Biochemist: The target is an autophagy-related protein from Araneidae: MDFKRETSESRRREISKLLRKKTPDSVPVIITRMSSEKVLPRLESSNYLFRNDHQVMHLMVYLRSKLNIKPERCIFLVTKGNILCPSSYICELYEKYRHEDDILHISYGSENVFG

The starting nanobody, numbered sequentially, is: EVQLLESGGGLVQAGDSLRLSCAASGRTSSLRTAGWFRQAPGKEREFVAAINTRSGSTYYADSVKGRFTISRDNAKNTVYLQMNSLKPEDTAIYYCAAVDFVIVVNIGNENHYIYWGQGTQVTVSS

Here is the predicted structure of the unmutated complex.
């Protein structure tokens, strides 16, 4: 979570607005591990630029690669309490769910059950 | 704010080496991607190289692969471009650029970069 700790909400909003103006095809996203998730590792960085034509499934493929997630392990993504459909476009999620900092915040997890 | 300052440009002969430096100051801890672009007279600005400041992953334009190396010194908040086997075609103004995000696709698209230096001239005579 180093980006959120290091950069104020107003500064993140300023950066997001500049990026969206310069490259409207790009979507700023913060990706973090769910606080309840204990198995999957944390990403090395939390702040990413994706394209408007990326879907949640592209983000899932990216995460599997970066976290070396075995094929048999399910993962799911959440924003503002909603589990995301793999076919959803990230640009549509951005418009609907972006936070006050004008960034789309997504969290990931593998299971909802404590073993 | 983030400010970028290039140094190390100059006049050299074909075949020589030159090292460019880009020192970052201000709120630099949020930076995730840094790189170099160049603009030759009468041409559009073009991507040269980029580095992810956390992972250290590097990216190069085809025209410089094998000759140029991008690197970083996190302690100095500085990114370097080592340019070997310089050619007259490398003559350009070299710009340092950076942004607060990991760029997943099209790292060579200059519109993904928010912070820019003023440029340093590199001239390679034959």
């Amino acid at each position: 979570m180093d980006f959120k700790r290091e950069t104020s909400e107003s500064r993140r909003r300023e950066i997001s607005k500049l990026l969206r103006k310069k490259t409207p095809d790009s979507v700023p996203v913060i990706i973090t591990r769910m606080s309840s998730e204990k198995v999957l590792p944390r990403l090395e960085s939390s702040n990413y630029l994706f394209r408007n034509d990326h879907q949640v499934m592209h983000l899932m493929v990216y995460l599997r690669s970066k976290l070396n997630i075995k094929p048999e392990r399910c993962i799911f993504l959440v924003t503002k309490g909603n589990i995301l459909c793999p076919s959803s476009y990230i640009c549509e999620l951005y418009e609907k769910y972006r936070h006050e900092d004008d960034i789309l915040h997504i969290s990931y997890g593998s299971e909802n059950v404590f073993g | 704010e983030v400010q970028l300052l290039e140094s190390g440009g100059g006049l050299v002969q074909a075949g020589d080496s030159l090292r460019l430096s880009c020192a970052a100051s201000g709120r630099t801890s949020s930076l995730r991607t840094a790189g170099w672009f160049r603009q030759a007279p009468g041409k559009e600005r073009e991507f040269v190289a980029a580095i992810n400041t956390r992972s250290g992953s590097t990216y190069y334009a085809d025209s410089v692969k094998g000759r140029f190396t991008i690197s970083r010194d996190n302690a100095k908040n500085t990114v370097y471009l080592q340019m070997n086997s310089l050619k007259p075609e490398d003559t350009a103004i070299y710009y340092c650029a950076a942004v607060d995000f990991v760029i997943v696709v099209n790292i060579g698209n200059e519109n993904h970069y928010i912070y820019w230096g003023q440029g340093t001239q590199v001239t390679v005579s034959s």

Structural biologist: All structures and binding effects here are computed, not measured.

Biochemist: Does R32Y/V102I/H112R strengthen the nanobody's binding?

Structural biologist: Binder R32 meets target E6 and N47, V102 pairs backbones with target N47 and L49, and H112 touches target T23, S26 and L49. Predicted binding strengthens, making this the running best. Y32 lies against target S45 to N47, I102 adds target S45, and R112 forms a salt bridge with target D25. Any of these could contribute.

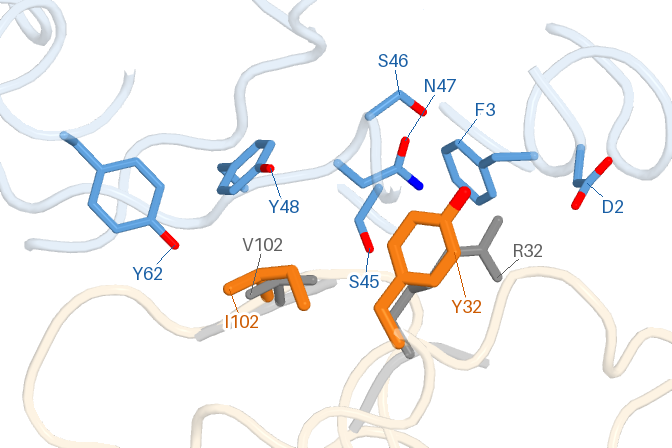
V102I and R32Y near target S45, N47 and Y48, with old side chains gray, new ones orange and target residues blue. Throughout, dashed lines are the polar contacts of just the one model drawn; some don't hold up in repeat predictions, and the text doesn't count them.

Biochemist: Does the E110D/I114H/Y115N mutant gain or lose affinity?

Structural biologist: In CDR3, I114 rests on target I15, L18 and L19, while E110 and Y115 only graze the target. Predicted affinity falls sharply. H114 meets target L18 and K22, and the other two make no lasting contact. Histidine probably suits that hydrophobic helix face poorly.

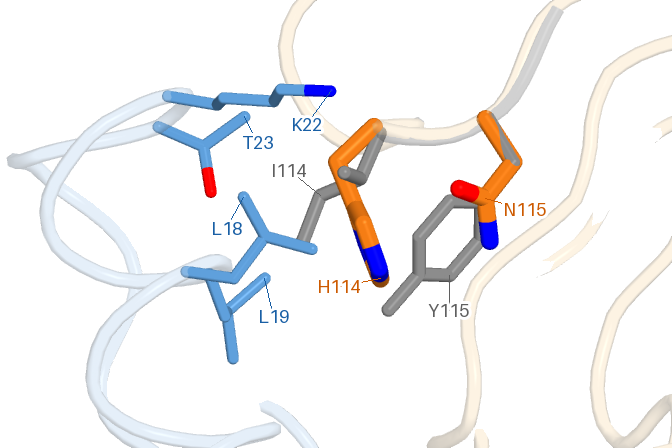
I114H and Y115N near target L18, L19 and K22, with the old binder overlaid on the new pose.

Biochemist: Does R27N/Y32S/F101G improve binding?

Structural biologist: R27 touches target E6 and T7, Y32 covers target S45 to N47, and F101 nestles among target F3, L19, P28 and N47 to L49. Predicted binding is much worse, and no reliable pose emerges. Losing both rings probably removes important packing.

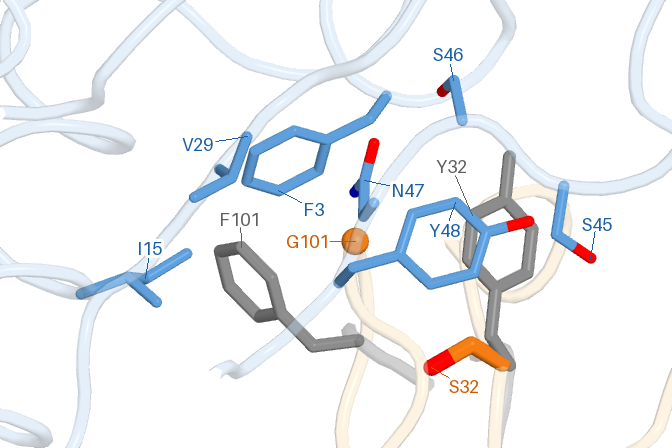
F101G and Y32S overlaid on the earlier pose, near target F3, N47 and Y48.

Biochemist: How does S55E/D100H/I114V affect the bound state?

Structural biologist: S55 brushes target E44, D100 meets target F3 and N47, and I114 covers target I15, L18 and L19. The modelled complex is stabilised, and this becomes the running best. H100 adds target I15 and V114 keeps target L18 and L19, perhaps a better fit along the helix, although E55 sits against the like-charged target E44.

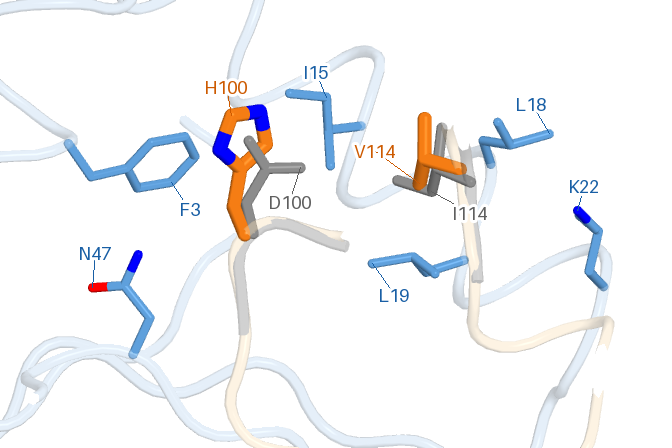
I114V and D100H near target F3, I15, L18 and L19.

Biochemist: After F101M/Y113F, does binding go down?

Structural biologist: F101 sits among target L19, P28 and N47 to L49, and Y113 makes a backbone hydrogen bond to target K22. Predicted binding goes down steeply. M101 keeps those neighbours, while F113 loses the bond and only skims target T23. The pocket may prefer a rigid ring, but either mutation could be responsible.

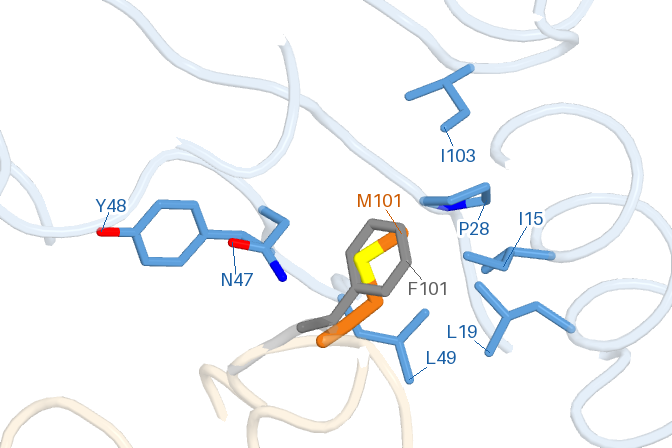
F101M among target L19, P28, Y48 and L49.

Biochemist: Does Y32R/H100D/R112H strengthen binding?

Structural biologist: Y32 covers target S45 to N47, H100 leans on target F3 and I15, and R112 pairs with target D25. Restoring the starting residues weakens predicted binding. R32 regains its salt bridge to target E6, but D100 loses target F3 and H112 loses target D25, which seems a poor trade.

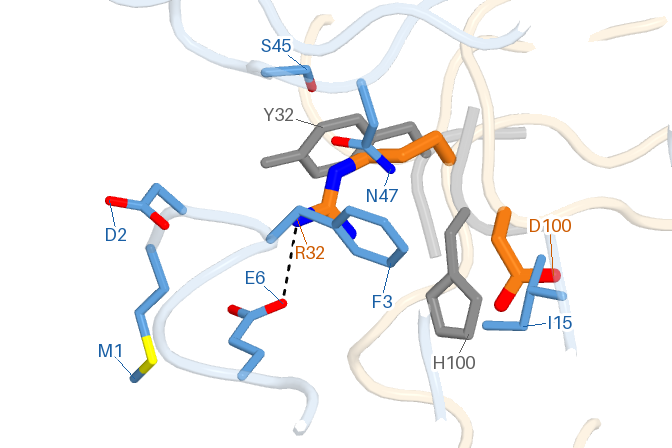
Y32R and H100D near target F3, E6, I15 and N47.

Biochemist: Tell me whether S30T/Y115S gains or loses affinity.

Structural biologist: S30 touches target F3 and hydrogen-bonds to target E6, and Y115 bonds to target R11. The mutant loses predicted affinity. T30 keeps only target F3 and S115 has no steady partner, so the missing hydrogen bonds are a plausible cause.

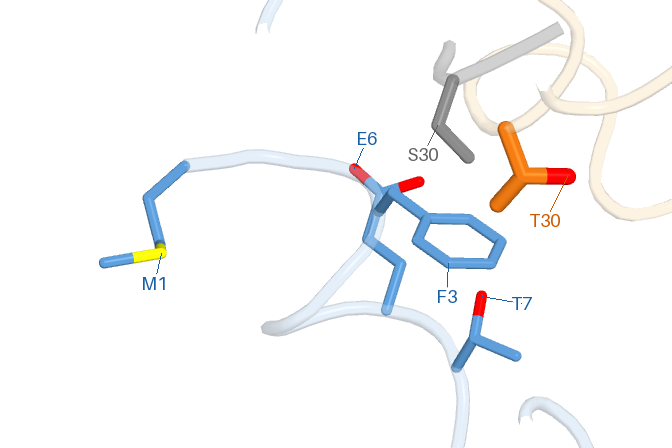
S30T near target F3, E6 and T7.

Biochemist: Does Y32L/H100W/F101S improve binding?

Structural biologist: Y32 lies along target S45 to N47, H100 meets target F3 and I15, and F101 occupies the pocket beside target L49. Predicted binding is far worse, with no dependable pose. Serine probably leaves that pocket unfilled, and tryptophan may crowd its edge.

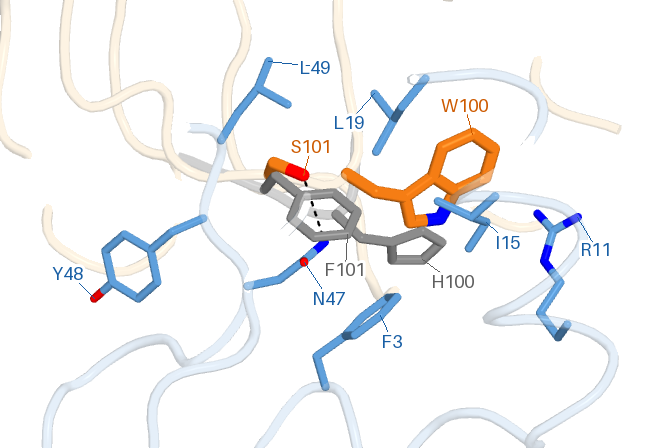
F101S and H100W near target I15, L19 and Y48.

Biochemist: How would you characterise the impact of I103M/N109D/Y115I on the bound state?

Structural biologist: Binder I103 and N109 just brush target L49 and T23 respectively, while Y115 bonds to target R11. The computed complex is greatly destabilised. M103 remains marginal, and D109 and I115 find no lasting partner. The lost bond may matter, but the contacts hardly explain so large a drop.

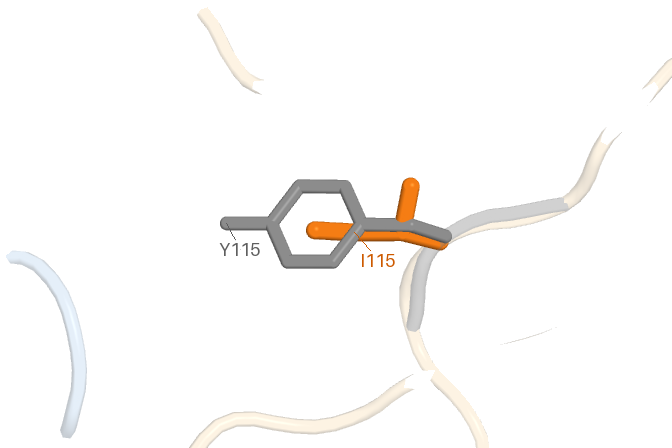
Y115I, with the old binder overlaid on the new pose and no target residue near enough to draw.

Biochemist: Does binding drop after V104I/R112L/Y113H?

Structural biologist: V104 rests on target Y48 to F50 and pairs backbones with target L49, R112 bridges to target D25, and Y113 bonds to target K22. Predicted binding drops a long way. I104 reaches target Y62 and L112 touches target L49, but all three polar links disappear, which probably outweighs the new packing.

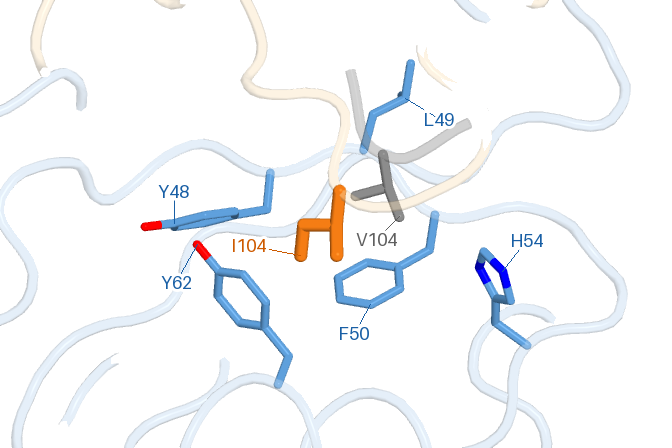
V104I near target Y48, L49, F50 and Y62.

Biochemist: Does E55K/N109D strengthen binding?

Structural biologist: E55, in CDR2, sits against target E44, and N109 grazes target T23. Predicted binding strengthens, and this is now the running best. K55 touches target E44 without forming a salt bridge, while D109 skims target R51. Relieving repulsion between the glutamates may help, though K55 approaches target K66 and the CDR1 contacts also shift.

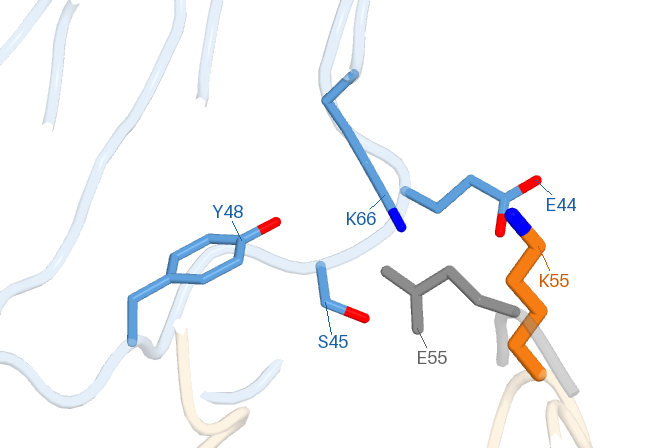
E55K near target E44 and K66.

Biochemist: Does the Y32L/H100W/R112L mutant gain or lose affinity?

Structural biologist: Y32 now hydrogen-bonds to target M1 and E6, H100 leans on target I15, and R112 engages target D25, S26, L49 and R51. It loses much of its predicted affinity, and its placement is uncertain. Leucine side chains cannot supply those polar bonds, and tryptophan may be too bulky.

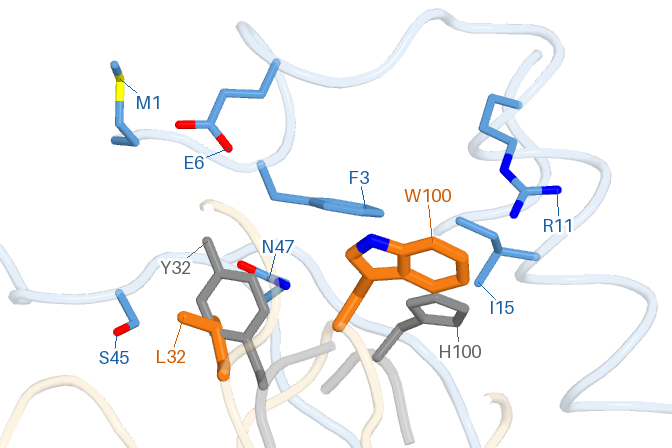
Y32L and H100W near target M1, E6, I15 and N47.

Biochemist: Does S30L/Y32W/D109R improve binding?

Structural biologist: S30 touches target F3, Y32 bonds to target M1 and E6, and D109 brushes target R51. Computed binding is much worse. L30 spreads over target F3, E6 and T7, and R109 has no steady partner. W32 still covers target F3, S45 and N47 but lacks tyrosine's hydrogen bonds, a possible cause.

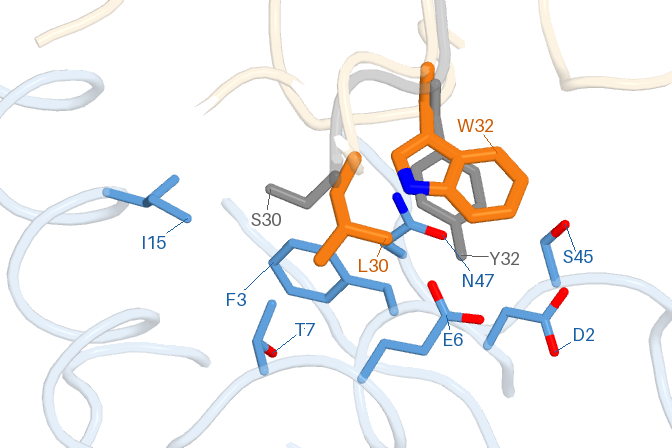
Y32W and S30L near target F3, E6, T7 and N47.

Biochemist: What does I102V/R112Y do to the bound state?

Structural biologist: I102 pairs with the target strand and rests on target Y48, while R112 bonds to target D25 and S26. The modelled complex is strongly destabilised. V102 retains the same partners, whereas Y112 keeps only the packing against target L49 and R51. That points to arginine's lost polar bonds, though the smaller valine could contribute.

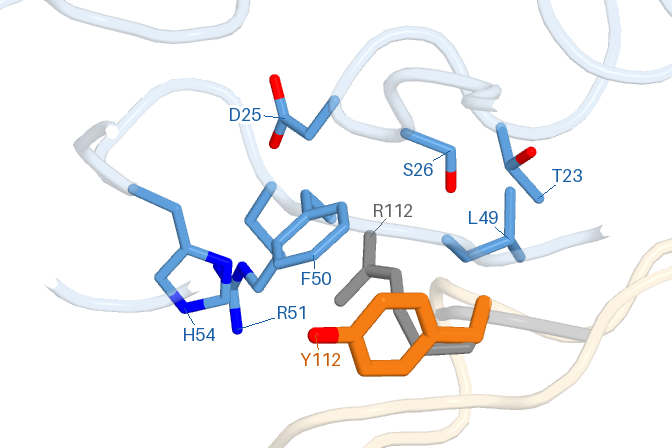
R112Y near target D25, S26, L49 and R51.

Biochemist: After R54Q/I102K/R112L, does binding go down?

Structural biologist: R54 bonds to target M1 and E6, I102 lies on target Y48, and R112 pairs with target D25. Predicted binding goes down sharply. Q54 and L112 each give up a salt bridge. K102 keeps the strand pairing and bonds to target Y62, but nears the like-charged target K66. Poorer charge matching is a likely reason.

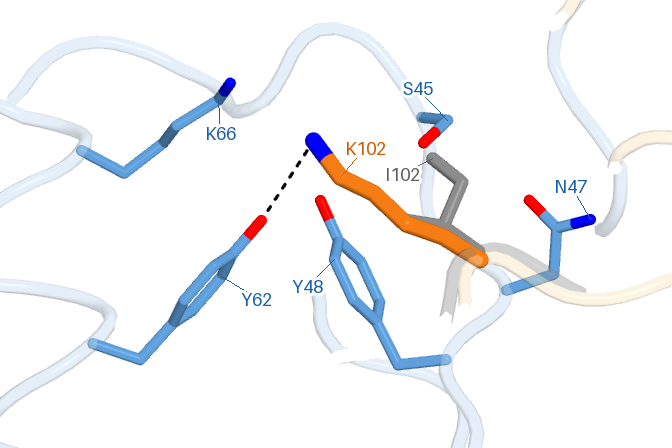
I102K near target Y48, Y62 and K66.

Biochemist: Does R27I/S30N/Y115H strengthen binding?

Structural biologist: R27 meets target R11 and forms a salt bridge with target E14, S30 touches target F3, and Y115 rests on target L18. Predicted binding is far weaker. N30 keeps target F3, but I27 and H115 only graze the target, so a looser hold on the helix may be responsible.

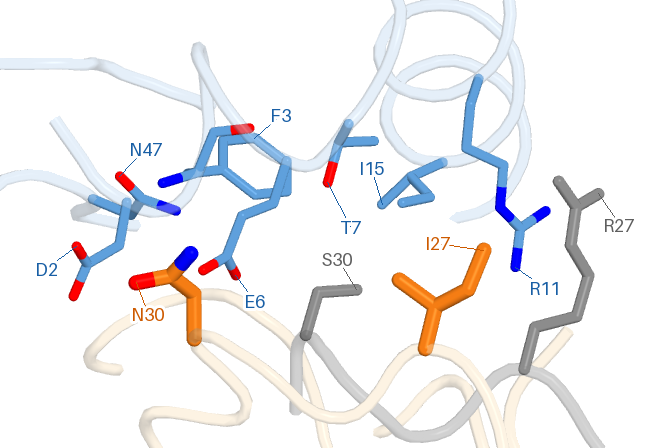
S30N and R27I near target F3, T7 and R11.

Biochemist: Tell me whether Y32F/V104Y gains or loses affinity.

Structural biologist: Y32 bonds to target M1 and E6, and V104 sits among target Y48, F50 and Y62. Predicted affinity falls steeply. F32 keeps target F3 and N47 but loses both hydrogen bonds, while Y104 leaves target Y48 and reaches target H54 and H58. The missing hydroxyl at 32, the added bulk at 104, or both could explain it.

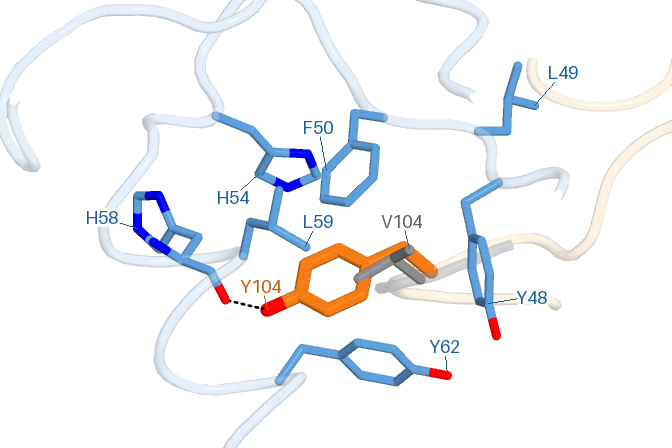
V104Y near target F50, H54, H58 and Y62.

Biochemist: Does R27Y/Y32I/V114W improve binding?

Structural biologist: R27 engages target R11 and E14, Y32 spans target M1, F3, E6, S45 and N47, and V114 fits against target L18, L19 and K22. Computed binding is far worse, and no trustworthy pose results. Tryptophan may crowd the helix while CDR1 forfeits polar bonds.

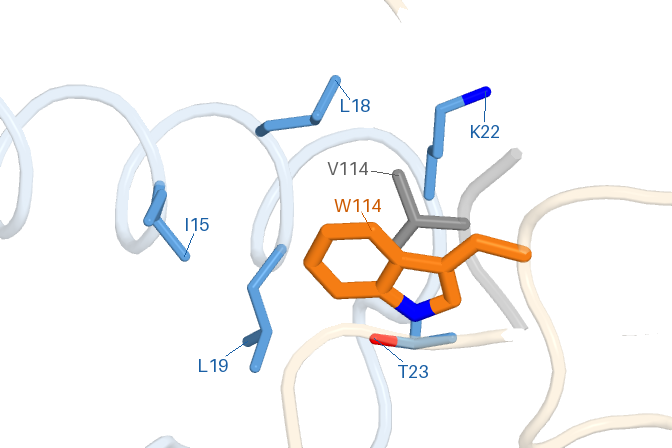
V114W near target L18, L19 and K22.

Biochemist: Which design is best overall?

Structural biologist: The one carrying R32Y/S55K/D100H/V102I/N109D/H112R/I114V. Its predicted binding is far better than the starting nanobody's, and its interface is modelled with confidence. Its sequence is: EVQLLESGGGLVQAGDSLRLSCAASGRTSSLYTAGWFRQAPGKEREFVAAINTRKGSTYYADSVKGRFTISRDNAKNTVYLQMNSLKPEDTAIYYCAAVHFIIVVNIGDENRYVYWGQGTQVTVSS

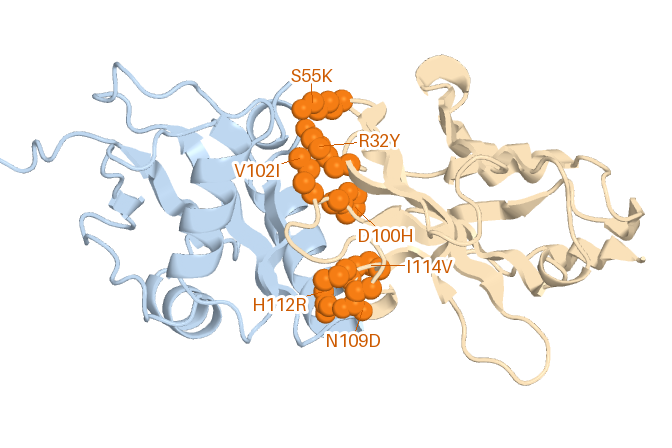
The whole final complex, with the target pale blue, the binder pale orange and side chains that differ from the start as orange spheres.

Biochemist: What does this target want from a binder?

Structural biologist: The predictions favour a CDR3 that pairs its backbone with target N47 and L49 through compact hydrophobic residues, I102 and V104, and sets the ring of F101 in the pocket by target L19 and P28. H100 and the small, nonpolar V114 cover the neighbouring helix.

Around that core, they favour arginine at binder position 112, for target D25, and tyrosine at 32, which both packs and hydrogen-bonds. Positive residues at 27, 54 and 55 face target E14, E6 and E44 respectively, and every mutant replacing S30 or Y115 fares worse.

They argue against removing the ring at 101, putting large aromatics at 100, 104 or 114, or trading salt bridges for hydrophobic contact. Since every mutant combines mutations, each single-position preference remains an inference.